Student: The target is a bacterial deaminase: MAKLNYVTLMSLDGFIGDGHYDWSLSAKGSTEFITDVMRPFGTYLYGRKNFETMAYWETKDAAAVEADHQDFVRVWQAAAKIVYTKTLKSTAARRTRLEPEFDPAKIRELKAKSTQDLCIGGPTIAAEALRNNLVDEIQLFVVPTTIGSGIPVIPVLPRDSVLRLELIEERRFSEGWVYLRYRVLS

The starting minibinder is: MTRRERRREQIEELMPELERVLREYRERKAEGGGEATEEELRRLKERIRELARKLLIFMIIELLN

Here is the predicted structure of the unmutated complex.
């Protein structure tokens, strides 16, 4: 059964980057490592706006883009995409499927049938997956700063649904960024 | 305006700027020339690397957030 991964950036105080500052450029080597983390995933689960921005890469020839982009573009183009939207009716993007709603039963079927692991990008879909006990791993890139408010990386869960986690990988980056990989225990 | 909206605006500004500088680089390279042209080509290449790096970082953040 394929694993569903929640891979995200997080402030030290637990928020998505919709705050006062730009999370760009501080961790040396982080873009290469993030690309390596994403490489094994066969399917990305996205919201519409994230997908529309990333679609910039869809028309590119990975061998012809700037050298710094090539590996990232290959990784992104190789993955299948599921885009959750009620407003976008069609797309020309390859390996892309549109779904009107996030449906836990369909995700369980997808996990059972997939030969490669799955990745969720973004907190809204991740919150639904966490509330339905669908997430197998949480992978965090912890930014060495606080925001103080915004969208939490981990949603408020029912009291008897506390996540238990096992740390299976960690890495320190320059300027204090930390990668943490957790297995979600049942 | 949220940080995510501001980030997307920055991406939308970076895309055409990178394409513009790439086009300028190709045009200058096709013209050829002396040392002044070689220095200008180096400056354009450095600018391209800077813009490409910045665009990549914002796109990775968009992918994950």
């Amino acid at each position: 059964m394929a694993k569903l991964n929640y891979v995200t950036l997080m402030s030290l105080d637990g928020f998505i980057g919709d705050g006062h500052y730009d999370w760009s450029l501080s961790a040396k080597g982080s873009t290469e490592f993030i690309t390596d983390v994403m490489r094994p995933f066969g399917t990305y689960l996205y919201g519409r706006k994230n997908f529309e921005t990333m679609a910039y890469w869809e028309t590119k020839d990975a061998a012809a883009v700037e050298a710094d982009h090539q590996d990232f573009v290959r990784v992104w183009q190789a993955a299948a995409k599921i885009v959750y939207t009620k407003t976008l009716k069609s797309t020309a993007a390859r390996r892309t499927r549109l779904e009107p709603e996030f449906d836990p039963a369909k995700i369980r079927e997808l996990k059972a049938k997939s030969t490669q692991d799955l990745c969720i990008g973004g907190p809204t879909i991740a919150a639904e997956a966490l509330r339905n006990n669908l997430v197998d791993e949480i992978q965090l890139f912890v930014v060495p700063t606080t925001i103080g408010s915004g969208i939490p990386v981990i949603p408020v869960l029912p009291r008897d649904s506390v996540l238990r986690l096992e740390l299976i990988e960690e890495r320190r980056f320059s300027e204090g960024w930390v990668y943490l990989r957790y297995r979600v225990l049942s | 305006m949220t940080r995510r909206e501001r980030r997307r605006e920055q991406i939308e500004e970076l895309m055409p700027e990178l394409e513009r500088v790439l086009r300028e680089y190709r045009e200058r390279k096709a013209e050829g020339g002396g040392e002044a042209t070689e220095e200008e080509l180096r400056r354009l290449k450095e600018r391209i690397r800077e813009l490409a790096r910045k665009l990549l970082i914002f796109m990775i953040i968009e992918l994950l957030n």

Tutor: Every structure and effect on binding here comes from computation, not experiment.

Student: What does A52N do in the binder?

Tutor: The predicted effect is strongly negative. A52, on the second helix, rests against the target's E66 and H69, and its backbone hydrogen-bonds to H69. With asparagine, the model cannot place the binder reliably, perhaps because this spot has little room.

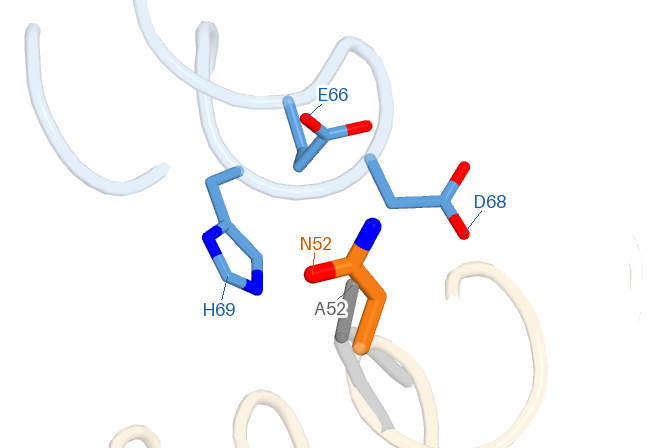
A52N overlaid on the parent pose near target E66, D68 and H69, with the old side chain gray, the new one orange and target residues blue. Dashes in these pictures mark polar contacts in a single prediction; the discussion ignores those that don't recur across predictions.

Student: What about L55M?

Tutor: It ranks far worse. L55 leans on the target's Y56, and the methionine design has no dependable pose. Both side chains are hydrophobic, so leucine's branched shape may matter, though that contact hardly explains so large a drop.

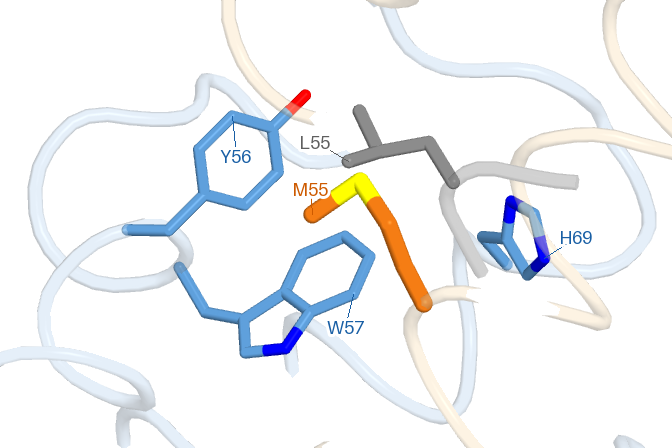
L55M beside target Y56, W57 and H69.

Student: And L56E, next door?

Tutor: This design is expected to be a much weaker binder. L56 nestles among the target's T31, H69 and F72. Glutamate leaves the binding mode uncertain, plausibly because burying a charge against that largely nonpolar patch is costly.

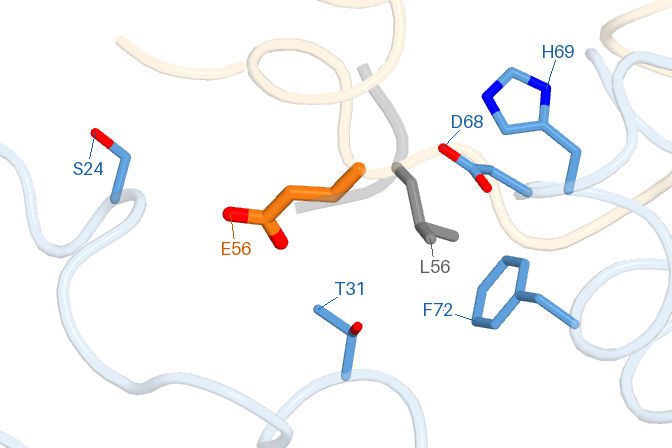
L56E overlaid on the parent pose near target T31, H69 and F72.

Student: How does R53Y/I60L/N65E fare?

Tutor: It ranks far worse, with no convincing complex. In the parent sequence, R53 hydrogen-bonds to target T31, I60 touches T31, I34 and F72, and the terminal N65 hydrogen-bonds to T8 and the backbone of L9. Any of these could be disrupted, so no single substitution takes the blame.

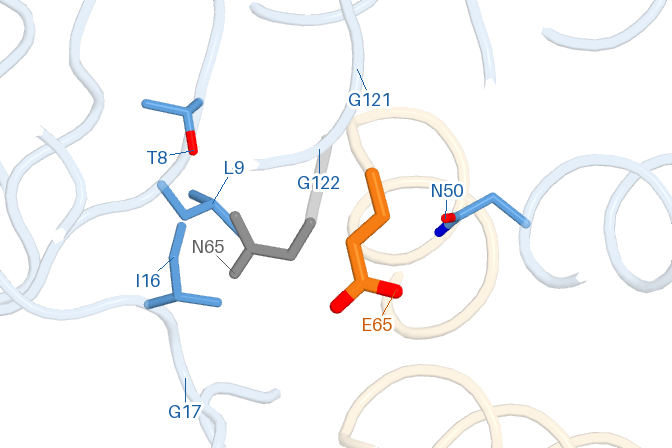
N65E overlaid on the parent pose near target T8, L9, I16 and G17.

Student: What happens with L63Q?

Tutor: The predicted effect is positive. L63 sits among the target's M38, Y44, Y46, M54 and F72. Glutamine keeps the contacts with M38, Y46 and M54 and adds a hydrogen bond to Y46. Satisfying a polar group in this otherwise greasy pocket probably outweighs the packing lost here and elsewhere. The parent sequence now includes Q63.

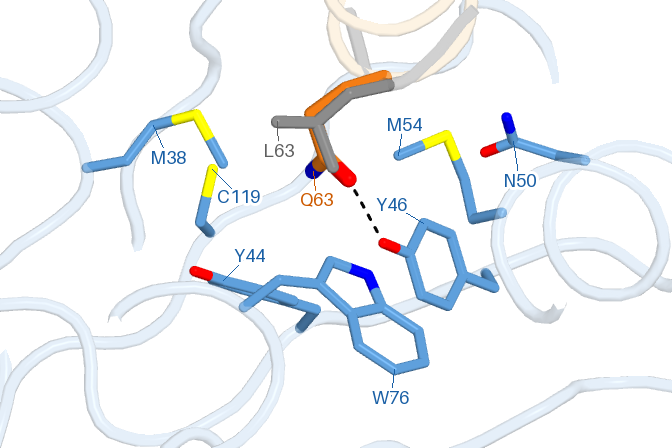
L63Q among target M38, Y44, Y46 and M54.

Student: What does R4H/L22K/M59F do to that parent?

Tutor: It ranks better. On the first helix, position 4 trades the target's I16 and P123 for K49 and N50, while binder R3 picks up the vacated contacts. L22 only grazes target E66, whereas lysine forms a salt bridge with it. On the second helix, F59 meets the same target residues as methionine, T53, M54, Y56 and W57, with a ring that may suit the aromatic ones. The credit cannot be divided, and all three substitutions join the parent sequence.

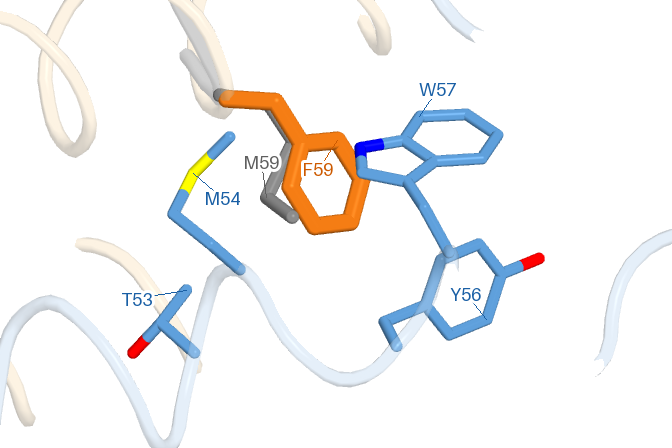
M59F against target T53, M54, Y56 and W57.

Student: And I48L/R53K/F59W?

Tutor: The predicted effect is sharply negative, and no reliable pose emerges. In the parent sequence, I48 just brushes target E66, while R53 hydrogen-bonds to T31 and the A27 backbone and pairs with E32. Tryptophan may be too bulky for the site F59 fills, but the other substitutions could also be responsible.

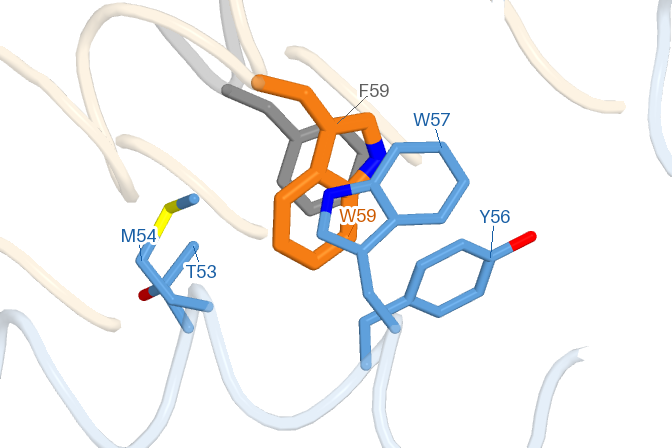
F59W overlaid on the parent pose near target T53, M54, Y56 and W57.

Student: What comes of I61V?

Tutor: Its rank is essentially unchanged. I61 touches the target's L9 and L25. Valine keeps L9 and meets W23, while binder I60 takes over L25, so a smaller hydrophobic residue seems sufficient. The parent sequence keeps isoleucine.

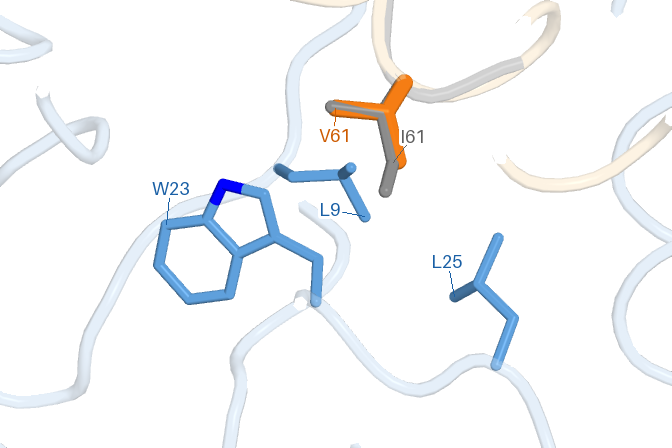
I61V near target L9, W23 and L25.

Student: How about M15Q, on the first helix?

Tutor: The predicted effect is neutral. Methionine lies against the target's Y56, and glutamine hydrogen-bonds to it instead. Tyrosine offers both a ring and a hydroxyl, which may make this an even trade. M15 stays.

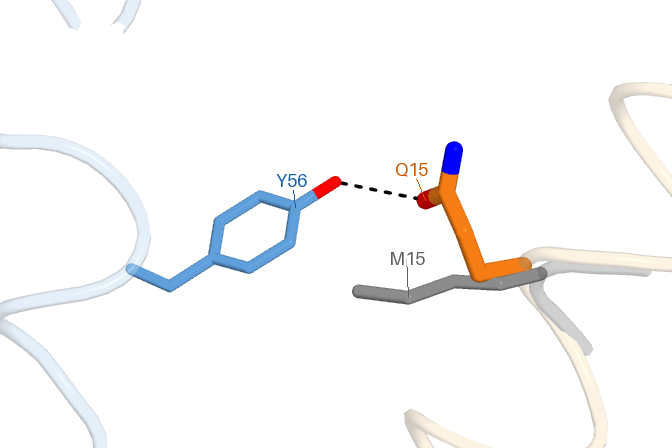
M15Q beside target Y56.

Student: What does A52S/R53H/I57Y give?

Tutor: It ranks level with the parent sequence and is not kept. S52 adds hydrogen bonds to the target's D68 and H69. H53 gives up arginine's bonds but hydrogen-bonds to S26 and, through its backbone, D68. Y57 leaves target L25 for S24, S26 and W177. Losses elsewhere, including the salt bridge from binder R49 to target D68, may offset the gains.

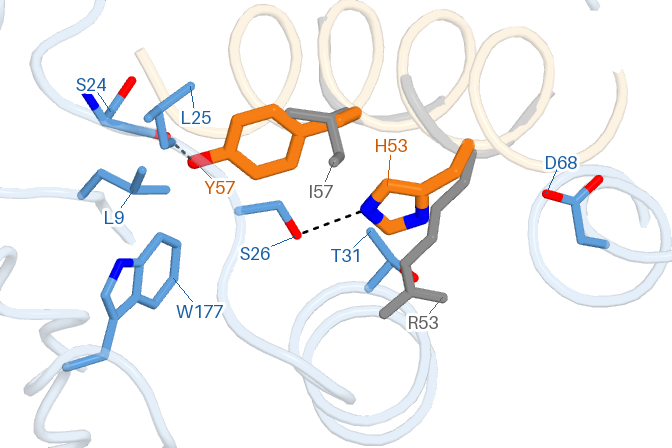
I57Y and R53H near target S24, L25, S26, T31, D68 and W177.

Student: And A52S/R53Q/I61V?

Tutor: This is expected to bind about as well as the parent sequence, which stands. S52 again bonds to target D68 and H69. Q53 keeps a hydrogen bond to T31 and gains D68, but loses A27 and E32. V61 holds L9 without L25. The polar contacts appear to be rearranged with no net benefit.

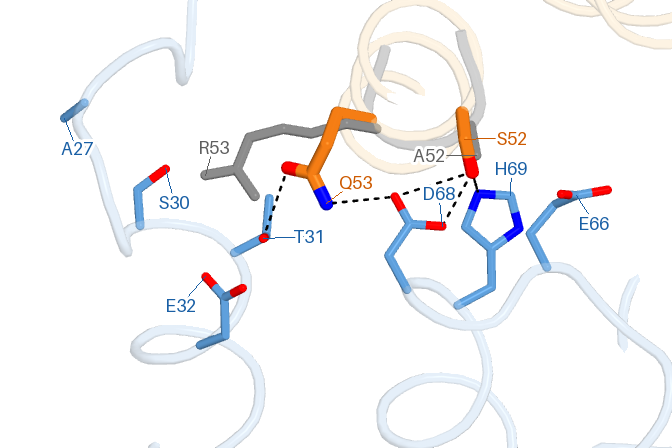
R53Q and A52S near target A27, T31, E32, E66, D68 and H69.

Student: What about T2D, at the binder's N-terminus?

Tutor: The predicted effect is negligible, so T2 remains. Threonine scarcely reaches the target's K49, while aspartate forms a salt bridge with it. A charge pair on a loose end, competing with water, may be worth little.

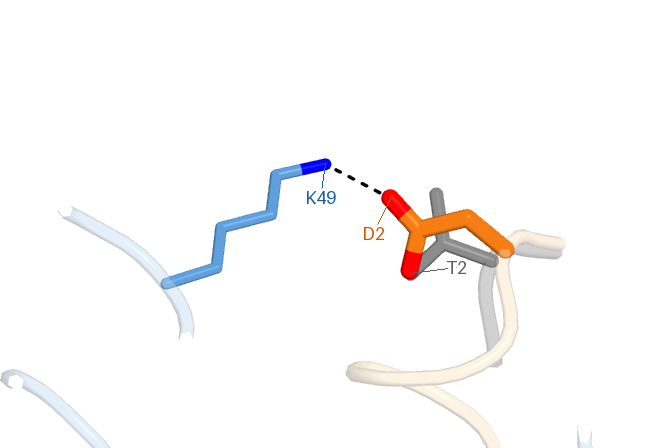
T2D beside target K49.

Student: How does A52S do alone?

Tutor: It ranks about the same, and A52 stays. Serine preserves the contact with target E66 and the backbone bond to H69, and adds side-chain bonds to D68 and H69. However, binder R49 loses its salt bridge to D68, and binder E19 ends up near the like-charged E66. Since serine is tolerated and asparagine is not, small size seems to be the requirement.

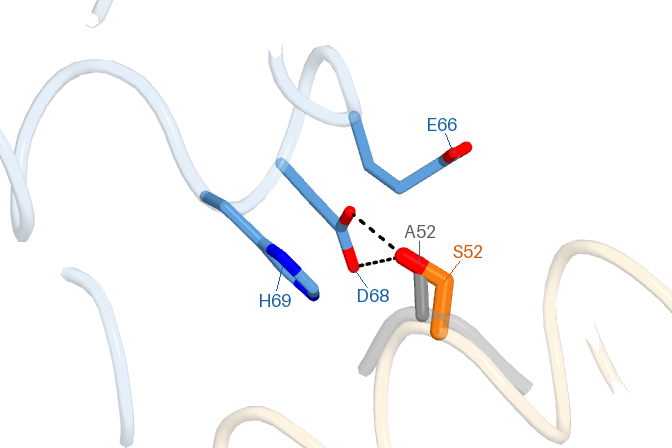
A52S near target E66, D68 and H69.

Student: And R53H alone?

Tutor: Predicted binding holds steady, so this is not adopted. Histidine rests on target T31 and hydrogen-bonds to D68, in place of arginine's bonds to A27, T31 and E32. That network is evidently replaceable.

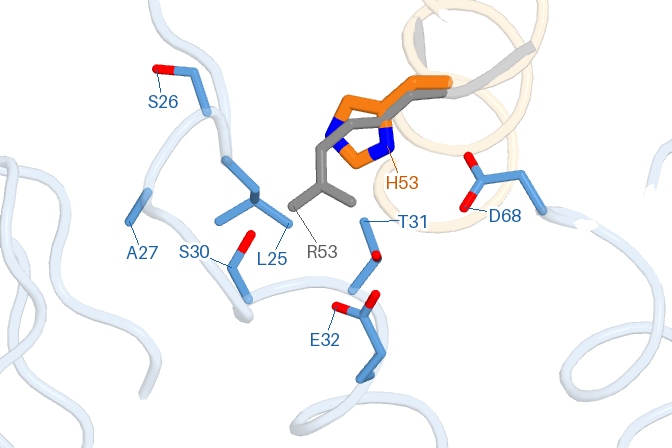
R53H near target A27, T31, E32 and D68.

Student: What does F58L do?

Tutor: The ranking barely moves. Neither side chain makes a lasting contact with the target, which probably explains the indifference. The parent sequence keeps F58.

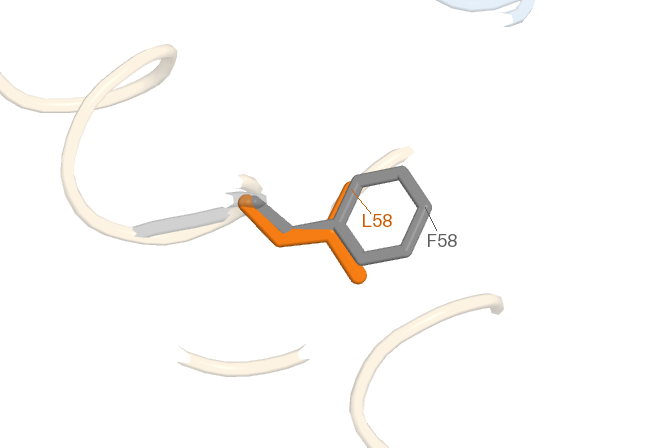
F58L, with no target residue close enough to be drawn.

Student: How does K22F fare?

Tutor: A much weaker binder is expected, so K22 stays. Lysine lies against target E66 and pairs with its charge, whereas phenylalanine finds no steady partner. This supports a role for the salt bridge, though the earlier designs with L22 include some that dock without it, so the bulky ring may carry its own cost.

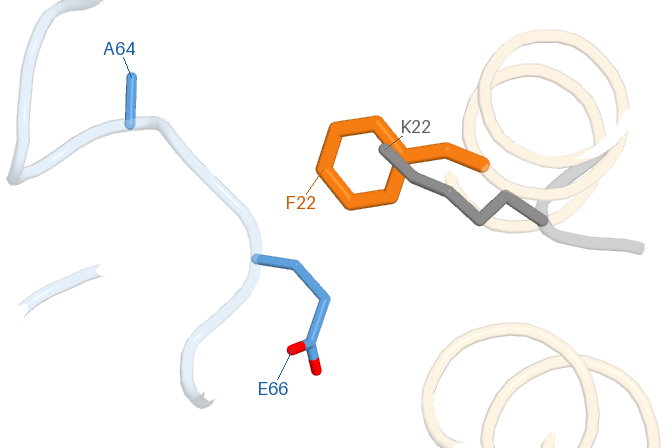
K22F near target A64 and E66.

Student: And E9A/R28A/I57F?

Tutor: The predicted effect is neutral, leaving the parent sequence as it is. Binder positions 9 and 28 have no stable target contact before or after. F57 exchanges target L25 for W23, S26 and W177. As with tyrosine, a ring appears to fit here without a clear advantage.

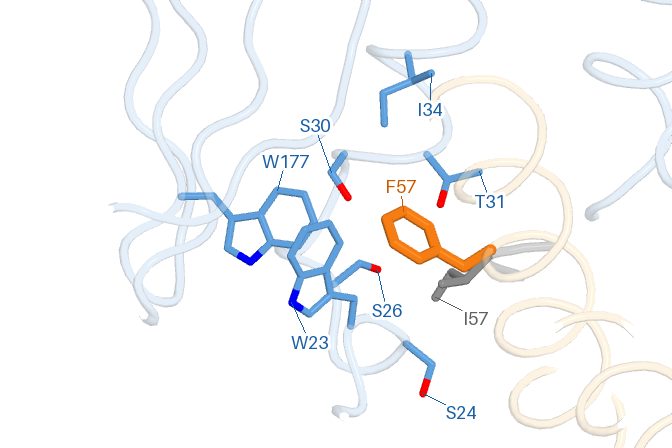
I57F near target W23, S26 and W177.

Student: Which design comes out best overall?

Tutor: The one carrying R4H/L22K/M59F/L63Q. It ranks far better than the start and has a confidently predicted interface. Its sequence is: MTRHERRREQIEELMPELERVKREYRERKAEGGGEATEEELRRLKERIRELARKLLIFFIIEQLN

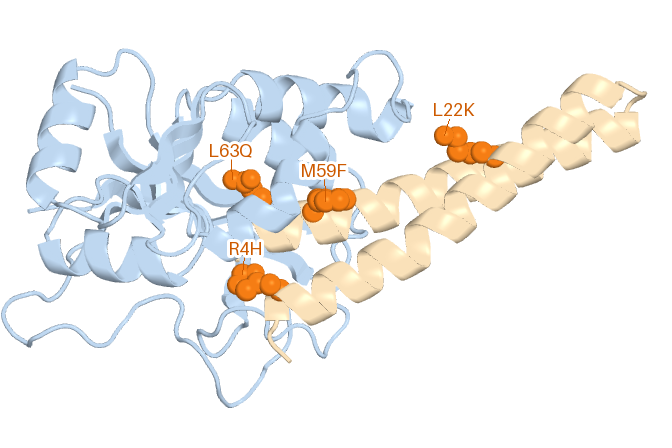
The final complex, with the target pale blue, the binder pale orange and side chains that differ from the start as orange spheres.

Student: What does this target want from a binder?

Tutor: The predictions favor a second helix with well-fitted hydrophobic residues: leucine at 55, L56 against target H69 and F72, phenylalanine or methionine at 59 beside Y56 and W57, and I60 against I34 and F72. They favor a small residue at binder position 52, glutamine at 63 to bond with target Y46, and lysine at 22 to pair with target E66. The binder's E62, L64 and N65 also anchor the model at target N50, T8 and L9, though none is varied alone.

Binder positions 15, 53, 57, 58 and 61 accept some variation, but extra polar contacts do not automatically help. The predictions argue against asparagine at 52, methionine at 55, a negative charge at 56 and phenylalanine at 22, and, less certainly, against tryptophan at 59.